The target was a SLAP domain-containing protein from Companilactobacillus keshanensis, possibly a single domain of it.

Target sequence: MIRLQLAPNSDWKNDKKMVLDGVTYYRVSTNAWVKASDVYIYVYNKSKVRVNPDKNTRVIKPTGKLTDRALESSTDWKTDRYATINNEMYYRVSTEGFVKASEVHEYK

Starting binder, a 113-residue nanobody: DVQLQASGGGSVQAGGSLRLSCVASQNIFSTTSGGWYRQVPGSQRERVALIFKKLITYAGSVEGRFTISRDNAKNSIYLQMNNLKPEDSAVYYCRAEYNGVYWGQGTQVTVSS

Predicted complex (target, then binder):
Amino acid sequence: MIRLQLAPNSDWKNDKKMVLDGVTYYRVSTNAWVKASDVYIYVYNKSKVRVNPDKNTRVIKPTGKLTDRALESSTDWKTDRYATINNEMYYRVSTEGFVKASEVHEYK
Amino acid sequence: DVQLQASGGGSVQAGGSLRLSCVASQNIFSTTSGGWYRQVPGSQRERVALIFKKLITYAGSVEGRFTISRDNAKNSIYLQMNNLKPEDSAVYYCRAEYNGVYWGQGTQVTVSS
Repeated sequence: MIRLQLAPNSDWKNDKKMVLDGVTYYRVSTNAWVKASDVYIYVYNKSKVRVNPDKNTRVIKPTGKLTDRALESSTDWKTDRYATINNEMYYRVSTEGFVKASEVHEYK
Repeated sequence: DVQLQASGGGSVQAGGSLRLSCVASQNIFSTTSGGWYRQVPGSQRERVALIFKKLITYAGSVEGRFTISRDNAKNSIYLQMNNLKPEDSAVYYCRAEYNGVYWGQGTQVTVSS
């Protein structure tokens, strides 16, 4: 199931989409719309990822902002969702921490 | 190493359709991100569509007209392009993110008015 995550931590289902003056909105309830830029779309996915062996991977916030944190290469992390952030694919590895899907690999 | 082969480009009149194909040398699109990008000379490549597991995203300029799809049995992703416009003219590249970034060779799409 595809879901929206609103900042700071509310989950909403959307049922409609509109574009107004070039800005995309999702409807989350009767008469309530959110900007697509204020949310991220995710799928629940309980799994594990291992950071690729060639380098550490930087952690970003759900807003897309880089943090000073990195996960060490070849280390293992639990994940519970994958998402689009800034039109890139990410796994969540902590409450507000995401890593680029291309820099880790999922396993079980 | 992964090899990507893109094909299906061509010339069409505005309003027409084309279907692009990208074949990977191994099974990568079932678990990794695949995508289509396009480039006009003198500009950076722009994202057109991405597919990753159950998630699909499109550039706003193509949403509703283009459809990305995947066939894991054929190690392939596709881009169905409908209602083509002259501004869709570009070289189209497929991309995979599998322990790094891999690009296919481009395929030219030309839409005449």

The site lay mainly on strands, where target V43, Y82, A83, T84, M89 and Y91 formed a largely nonpolar surface, with K17, N52, N87, E88, S102 and E106 as polar neighbors. Numbering runs sequentially along each chain rather than by an antibody scheme. All structures and binding effects here are model predictions, and experiments might show something different. Each round was compared with the parent sequence, the best design up to that point.

Round 1 combined K53W and L55R in CDR2 with G100S in CDR3, and predicted binding was much weaker. The variant could not be placed on the target with confidence. In the parent, binder L55 had rested against target I2, V43, Y82, A83, T84 and M89, a setting that probably suits a charged arginine poorly. Tryptophan also could not keep binder K53's salt bridge to target E106.

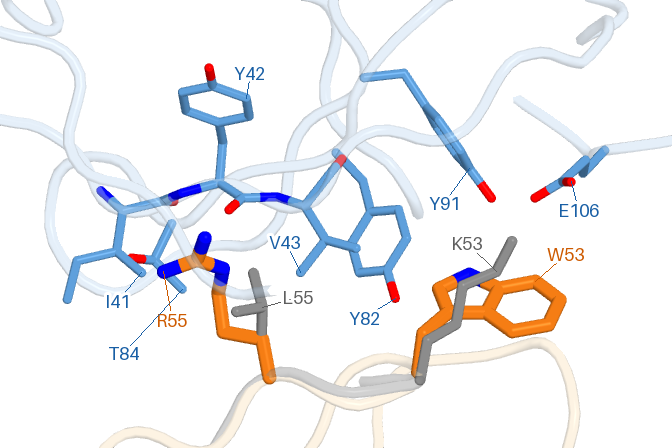
L55R and K53W laid onto the parent's pose near target V43, Y82 and E106, with old side chains gray, new ones orange and target residues blue. The close-ups each come from a single predicted structure, whose polar contacts are dashed; the description keeps to bonds found in a majority of the models.

Round 2 tried T32V in CDR1 and E97N in CDR3, leaving predicted binding about the same. Binder E97 had sat near the like-charged target E88. The neutral asparagine hydrogen-bonded to it instead and still touched target S102, while binder R95 gained a salt bridge to E88. Position 32 made no lasting contact either way. The better-looking electrostatics brought no net gain, and the parent stayed.

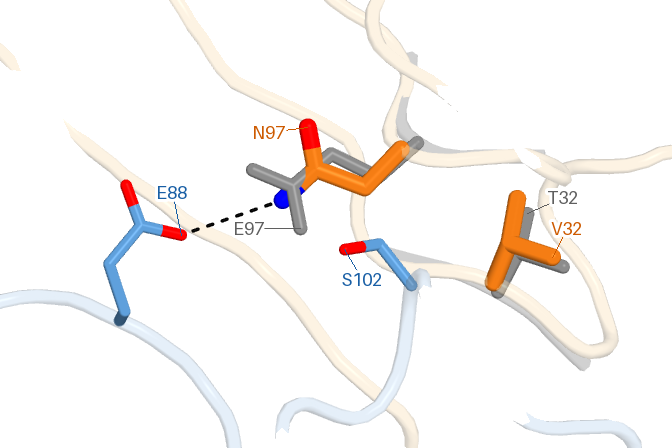
E97N and T32V with target E88 and S102.

Round 3 repeated T32V and E97N and added T57Y in CDR2; the calculation disfavored it. Binder T57 had lain against target T84, whereas the tyrosine met target N87, and binder N97 now hydrogen-bonded to the backbone of target A101 and V104. Since only T57Y separated this variant from the previous one, the large ring was the likely cost.

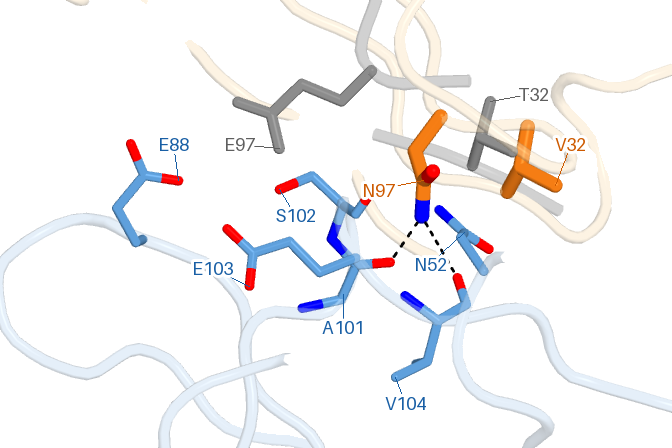
E97N and T32V with target E88, A101, S102 and V104.

In round 4, three CDR2 substitutions, L50P, K53Y and T57V, gave weaker predicted binding. The nanobody adopted a different pose, with its V57 against target R69 and its Y53 just grazing target E72. The salt bridge from position 53 was gone, as were the faint contacts of binder L50. Proline may also have strained the backbone, but the three effects could not be separated.

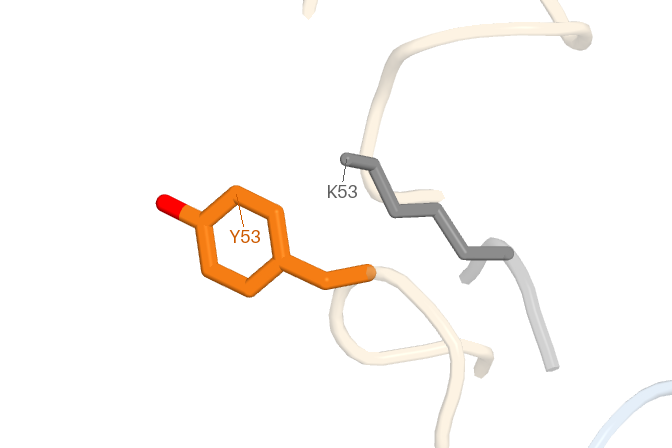
K53Y with the old binder laid onto the new pose, where no target residue is close enough to draw.

Round 5 paired F52L with T57I, both in CDR2, and the calculation showed no clear preference. The pose nevertheless changed. Binder F52 had packed against target Y82, M89, Y91 and A101, but the leucine found no steady partner, and binder I57 lay on target R69. The ring may have helped hold the original orientation. The parent was kept.

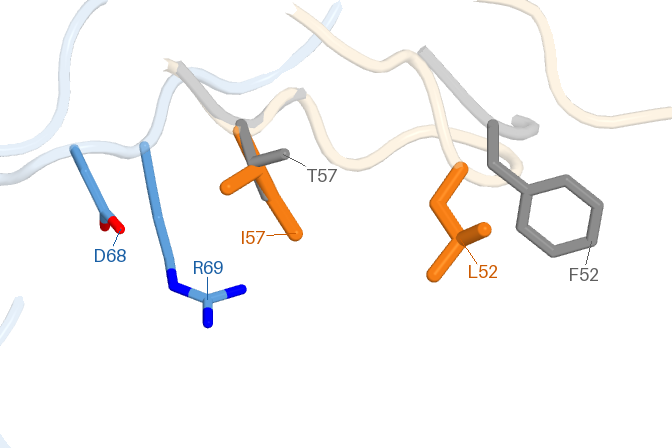
F52L and T57I near target D68 and R69, with the old binder laid onto the new pose.

With L55A in CDR2 and E97L in CDR3, round 6 was strongly disfavored by the calculation. No reliable pose emerged. Alanine's single methyl group could hardly fill the space leucine had occupied between target I2, V43 and M89. E97L meanwhile put a nonpolar group beside target E88 and S102, so it may have contributed too.

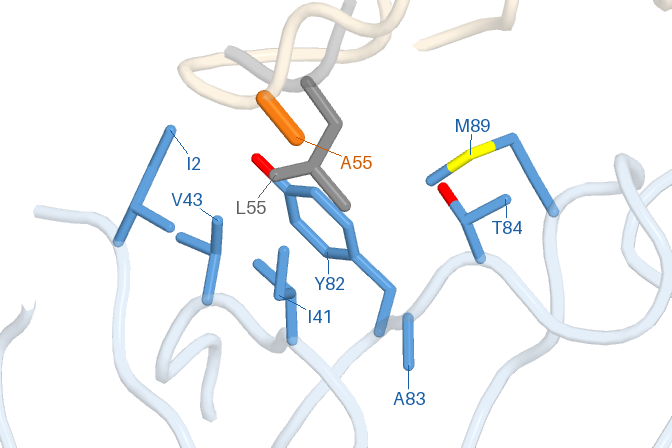
L55A with target I2, V43, Y82, T84 and M89.

Round 7 introduced F52W and K54I in CDR2, and predicted binding weakened. The tryptophan kept all the phenylalanine's partners. Binder I54 touched target I2 as well as V43, but the backbone hydrogen bond from K54 to target Y82 disappeared. Binder S33 and K53 picked up packing on target M89 and Y91 respectively, while binder L55 lost M89. The bulkier ring or the branched isoleucine may have shifted the loop out of its close fit.

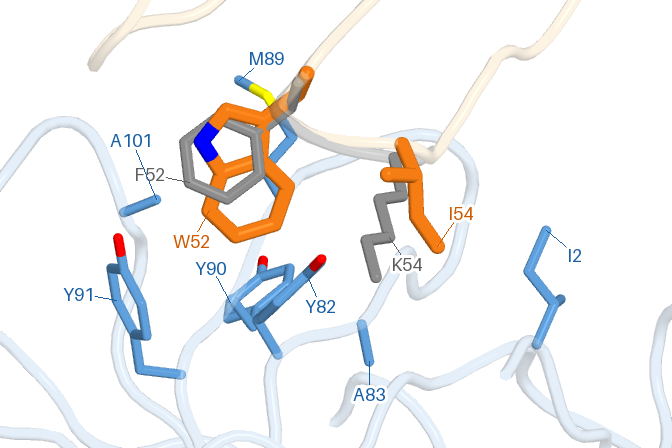
F52W and K54I with target I2, Y82, M89, Y91 and A101.

Round 8 made S33G in CDR1 along with E97F and N99R in CDR3, a set the calculation disfavored. The binder settled in another pose, in which none of the three positions held a steady contact. That gave up the hydrogen bond from binder N99 to target N52, the packing of binder E97 on target S102, and a slight touch from binder S33 on target M89.

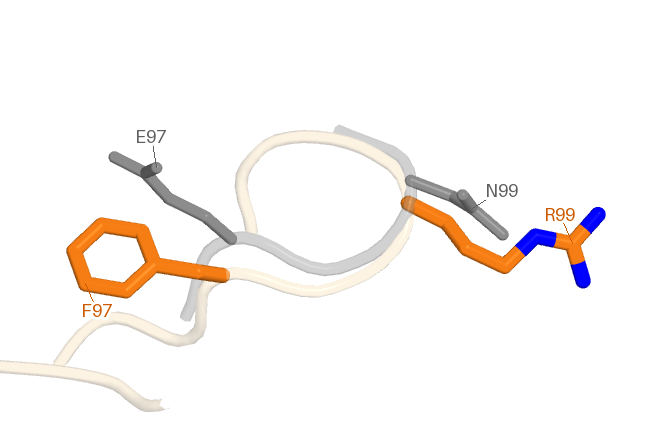
E97F and N99R with the old binder laid onto the new pose, with no target residue near enough to show.

For round 9, F52Y in CDR2 and N99W in CDR3, predicted binding was far weaker. The model gave no trustworthy placement. Tyrosine added a hydroxyl to a ring nestled among target Y82, M89, Y91 and A101, where it may have lacked room or a partner. Tryptophan replaced the small asparagine that had bonded to target N52. Either could have been responsible.

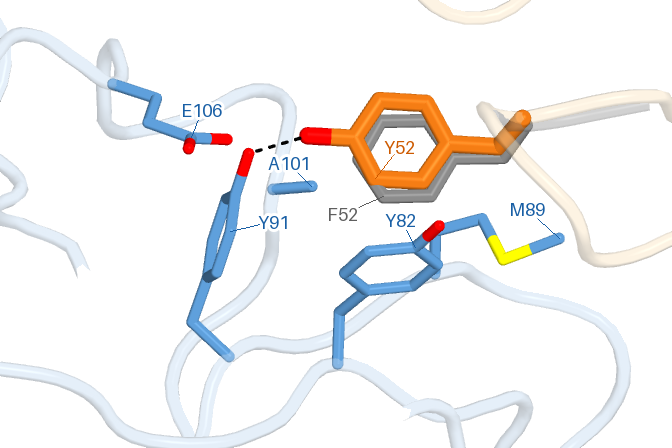
F52Y with target Y82, M89, Y91 and A101.

Round 10 changed CDR3 with N99I and V101T, and predicted binding was stronger. Binder position 99 traded its hydrogen bond to target N52 for packing against the rings of target P53 and H105. An exposed hydrogen bond competes with water, so covering those rings plausibly paid better. Binder position 101 had no steady contact before or after, making I99 the likelier contributor, though it was not tested alone. Both substitutions entered the parent sequence.

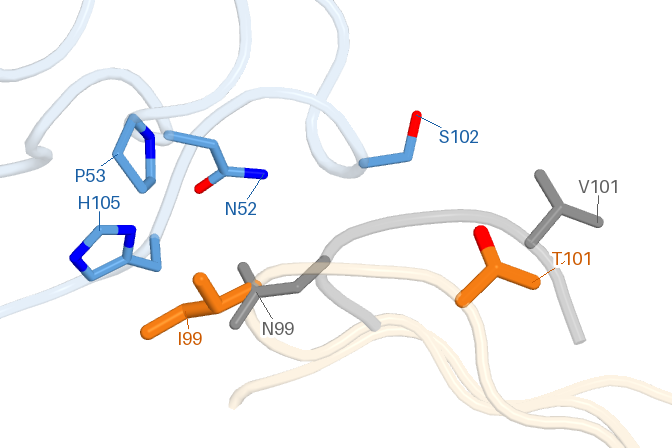
N99I and V101T with target N52, P53 and H105.

Round 11 took T31V in CDR1, L55G in CDR2 and E97D in CDR3, and the calculation heavily disfavored the result. The pose became uncertain. Binder T31 had only brushed target Y91, and binder E97 had rested on target S102. Glycine looked the most disruptive change, since it removed the whole leucine side chain from its hydrophobic seat and made the loop more flexible.

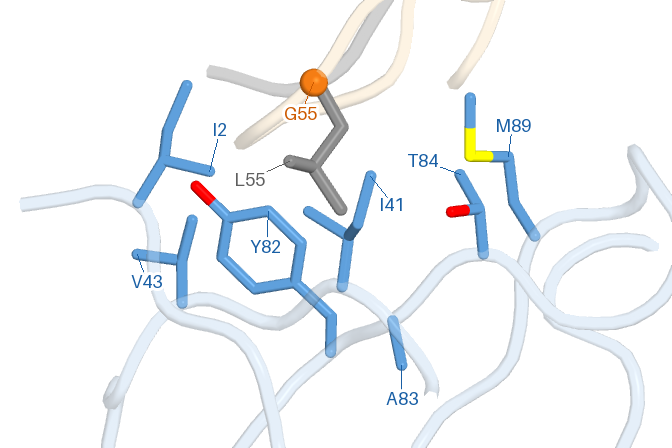
L55G laid onto the parent's pose among target I2, V43, Y82 and M89.

In round 12, L55G and T57D in CDR2, with I99L in CDR3, made predicted binding much weaker. Again there was no dependable pose. Besides losing the leucine at 55, the binder now carried a charge where its threonine had packed on target T84. I99L altered the shape offered to target P53 and H105, but its own effect could not be read.

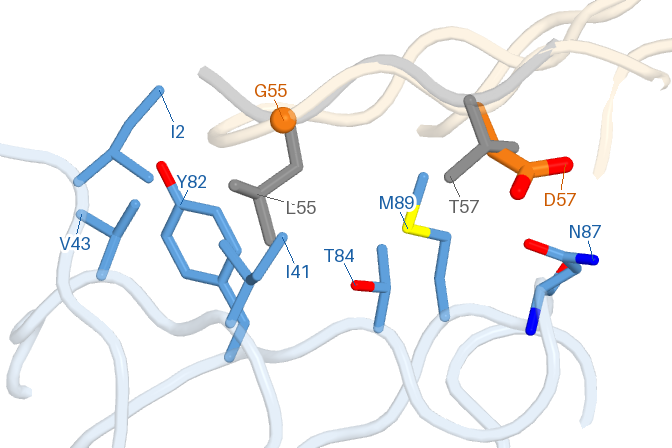
L55G and T57D laid onto the parent's pose near target V43, T84, N87 and M89.

Round 13 tested L55W and T57N in CDR2 with E97Y in CDR3, and predicted binding fell sharply. No convincing complex was obtained. Tryptophan is hydrophobic, but was probably too large for the leucine's space by target V43 and Y82, suggesting that shape mattered there as well. The other substitutions put an amide where the binder had met target T84 and a ring where it had met S102.

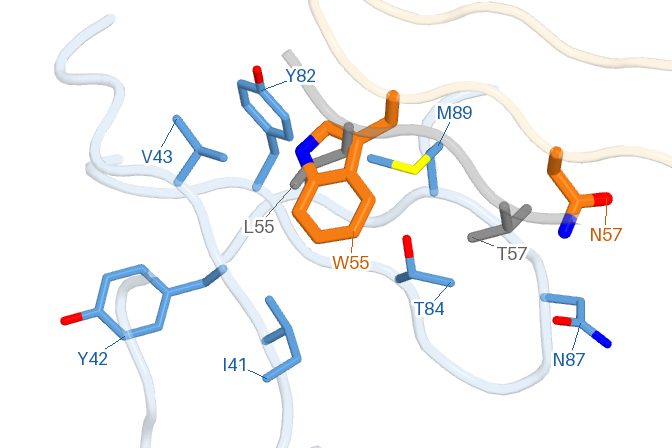
L55W and T57N with target V43, Y82, T84 and M89.

Round 14 brought together T57V in CDR2 and E97N in CDR3, and the calculation favored the pair. Valine has threonine's shape with a methyl in place of the hydroxyl, and it kept target T84 while also reaching N87 and M89. Binder N97 stayed on target S102. The neutral result of round 2 pointed toward the valine as the source of the gain, although that was a different background and T57V had not rescued round 4. Both were carried forward.

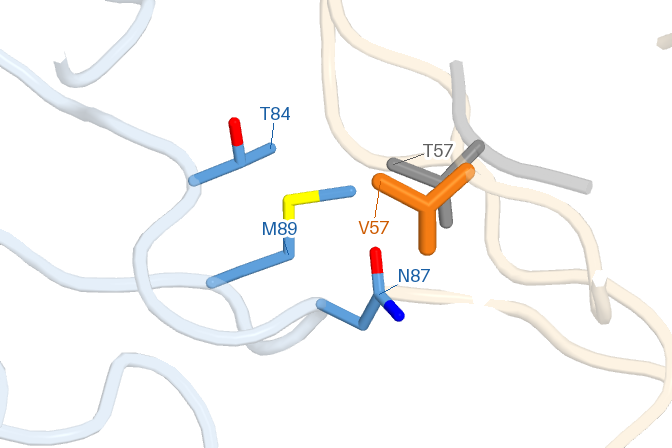
T57V with target T84, N87 and M89.

Round 15 made S33V and G34A in CDR1 and L50Q in CDR2, giving stronger predicted binding. Binder S33 had lacked a steady partner, whereas valine packed on target M89 and A101, extending the nonpolar contact beside binder F52. Binder Q50 touched M89 as the leucine had. A34 made no steady contact, though it may have stiffened the backbone. Credit could not be divided, and all three joined the parent sequence.

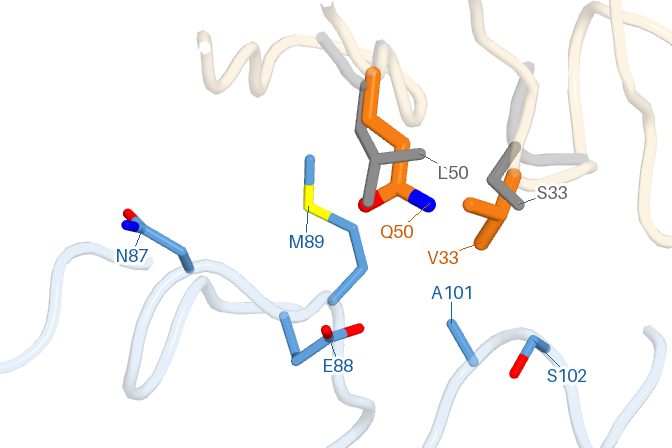
L50Q and S33V with target M89 and A101.

After N97F and G100A in CDR3, in round 16, predicted binding was essentially unchanged. The phenylalanine lay on target S102 just as the asparagine had, its ring finding no further partner. Binder position 100 lost a marginal contact with target N52, while binder I99 gained a backbone hydrogen bond to that residue. Neither substitution was kept.

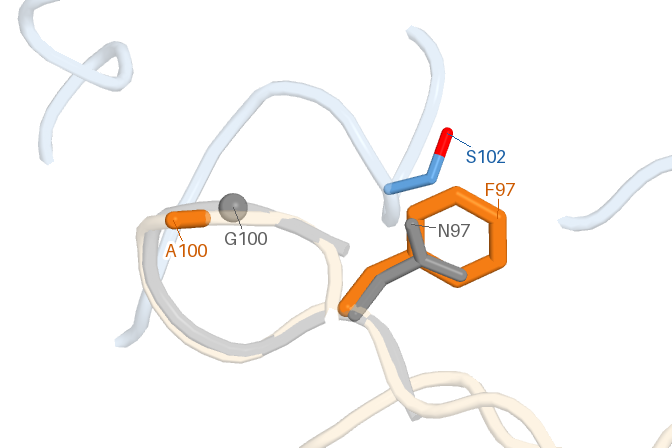
N97F and G100A with target S102.

Round 17 combined L55A and V57I in CDR2 with N97K in CDR3, and predicted binding was far weaker. Binder A55 held on to target Y82 and M89 but no longer reached I2, V43, A83 or T84. Elsewhere, binder K54 lost its packing on V43, binder R47 lost its packing on N87, and binder V33 moved from M89 to S102. Binder I57 added target N87 and E88, and binder K97 remained on S102, but these apparently could not offset the underfilled space at 55.

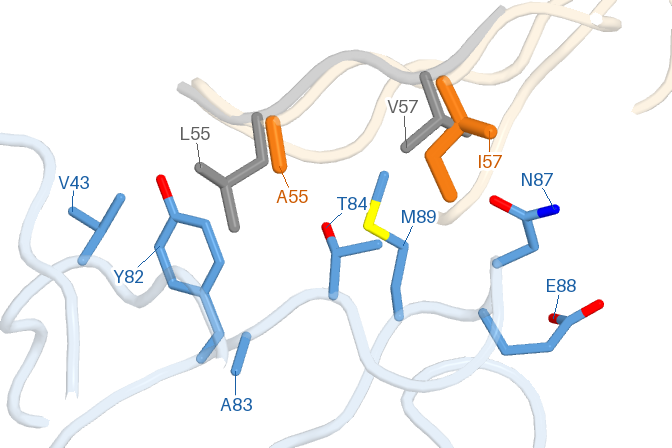
L55A and V57I with target V43, Y82, T84, N87 and M89.

Round 18, with I51E and F52I in CDR2, was strongly disfavored by the calculation. Binder I52 retained target Y82, M89 and Y91 but lost A101. Position 51 only skimmed target M89 in either form, and binder I99 gained a backbone hydrogen bond to target N52. These modest shifts did not explain so large a drop. Loss of the flat aromatic face, or a charge at a position that often packs into the nanobody itself, may have mattered.

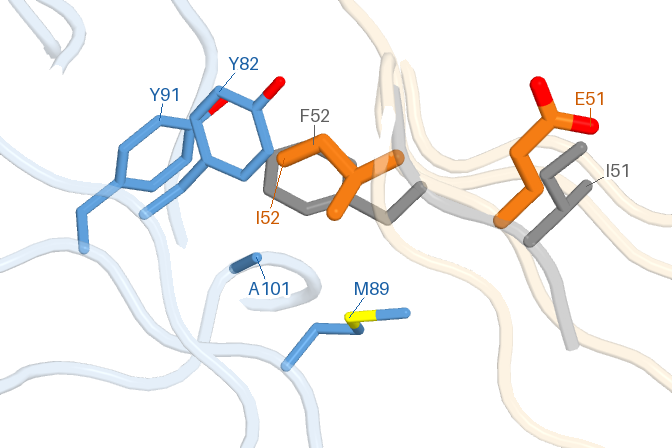
F52I and I51E with target Y82, M89, Y91 and A101.

The best design came from round 15 and carried S33V, G34A, L50Q, T57V, E97N, N99I and V101T. Its predicted binding was much stronger than that of the starting nanobody, and its interface was modelled with confidence.

Final sequence: DVQLQASGGGSVQAGGSLRLSCVASQNIFSTTVAGWYRQVPGSQRERVAQIFKKLIVYAGSVEGRFTISRDNAKNSIYLQMNNLKPEDSAVYYCRANYIGTYWGQGTQVTVSS

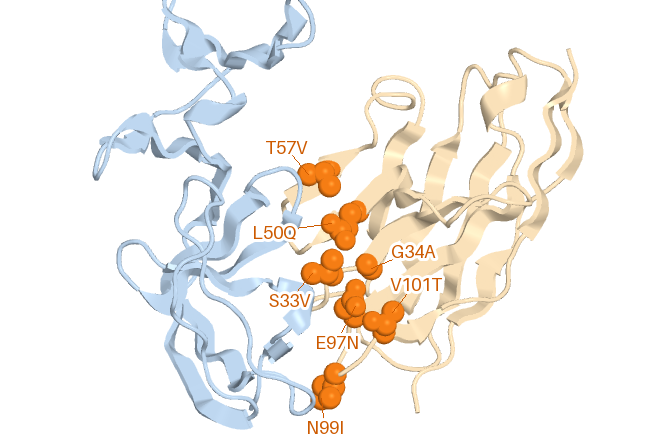
The final complex, with the target pale blue, the binder pale orange and side chains that differ from the start as orange spheres.

Overall, the predictions favored a closely fitted nonpolar center built on binder L55, against target I2, V43, Y82, A83, T84 and M89, and binder F52, against target Y82, M89, Y91 and A101. Every variant that replaced L55, whether with a smaller, larger or charged residue, was strongly disfavored. None that replaced F52 improved on its parent, although both positions were always changed alongside others.

Around that center, the favored designs used compact, branched hydrophobic residues: binder V33 on target M89 and A101, binder V57 on target T84 and M89, and binder I99 on target P53 and H105. They kept a polar rim, with salt bridges from binder K53, R47 and E63 to target E106, E88 and K17 respectively, and the backbone hydrogen bond from binder K54 to target Y82. Binder position 97 appeared tolerant, with asparagine sufficient against target S102. The predictions argued against giving up L55 or F52, and against bulky or charged side chains at binder positions 57 and 99.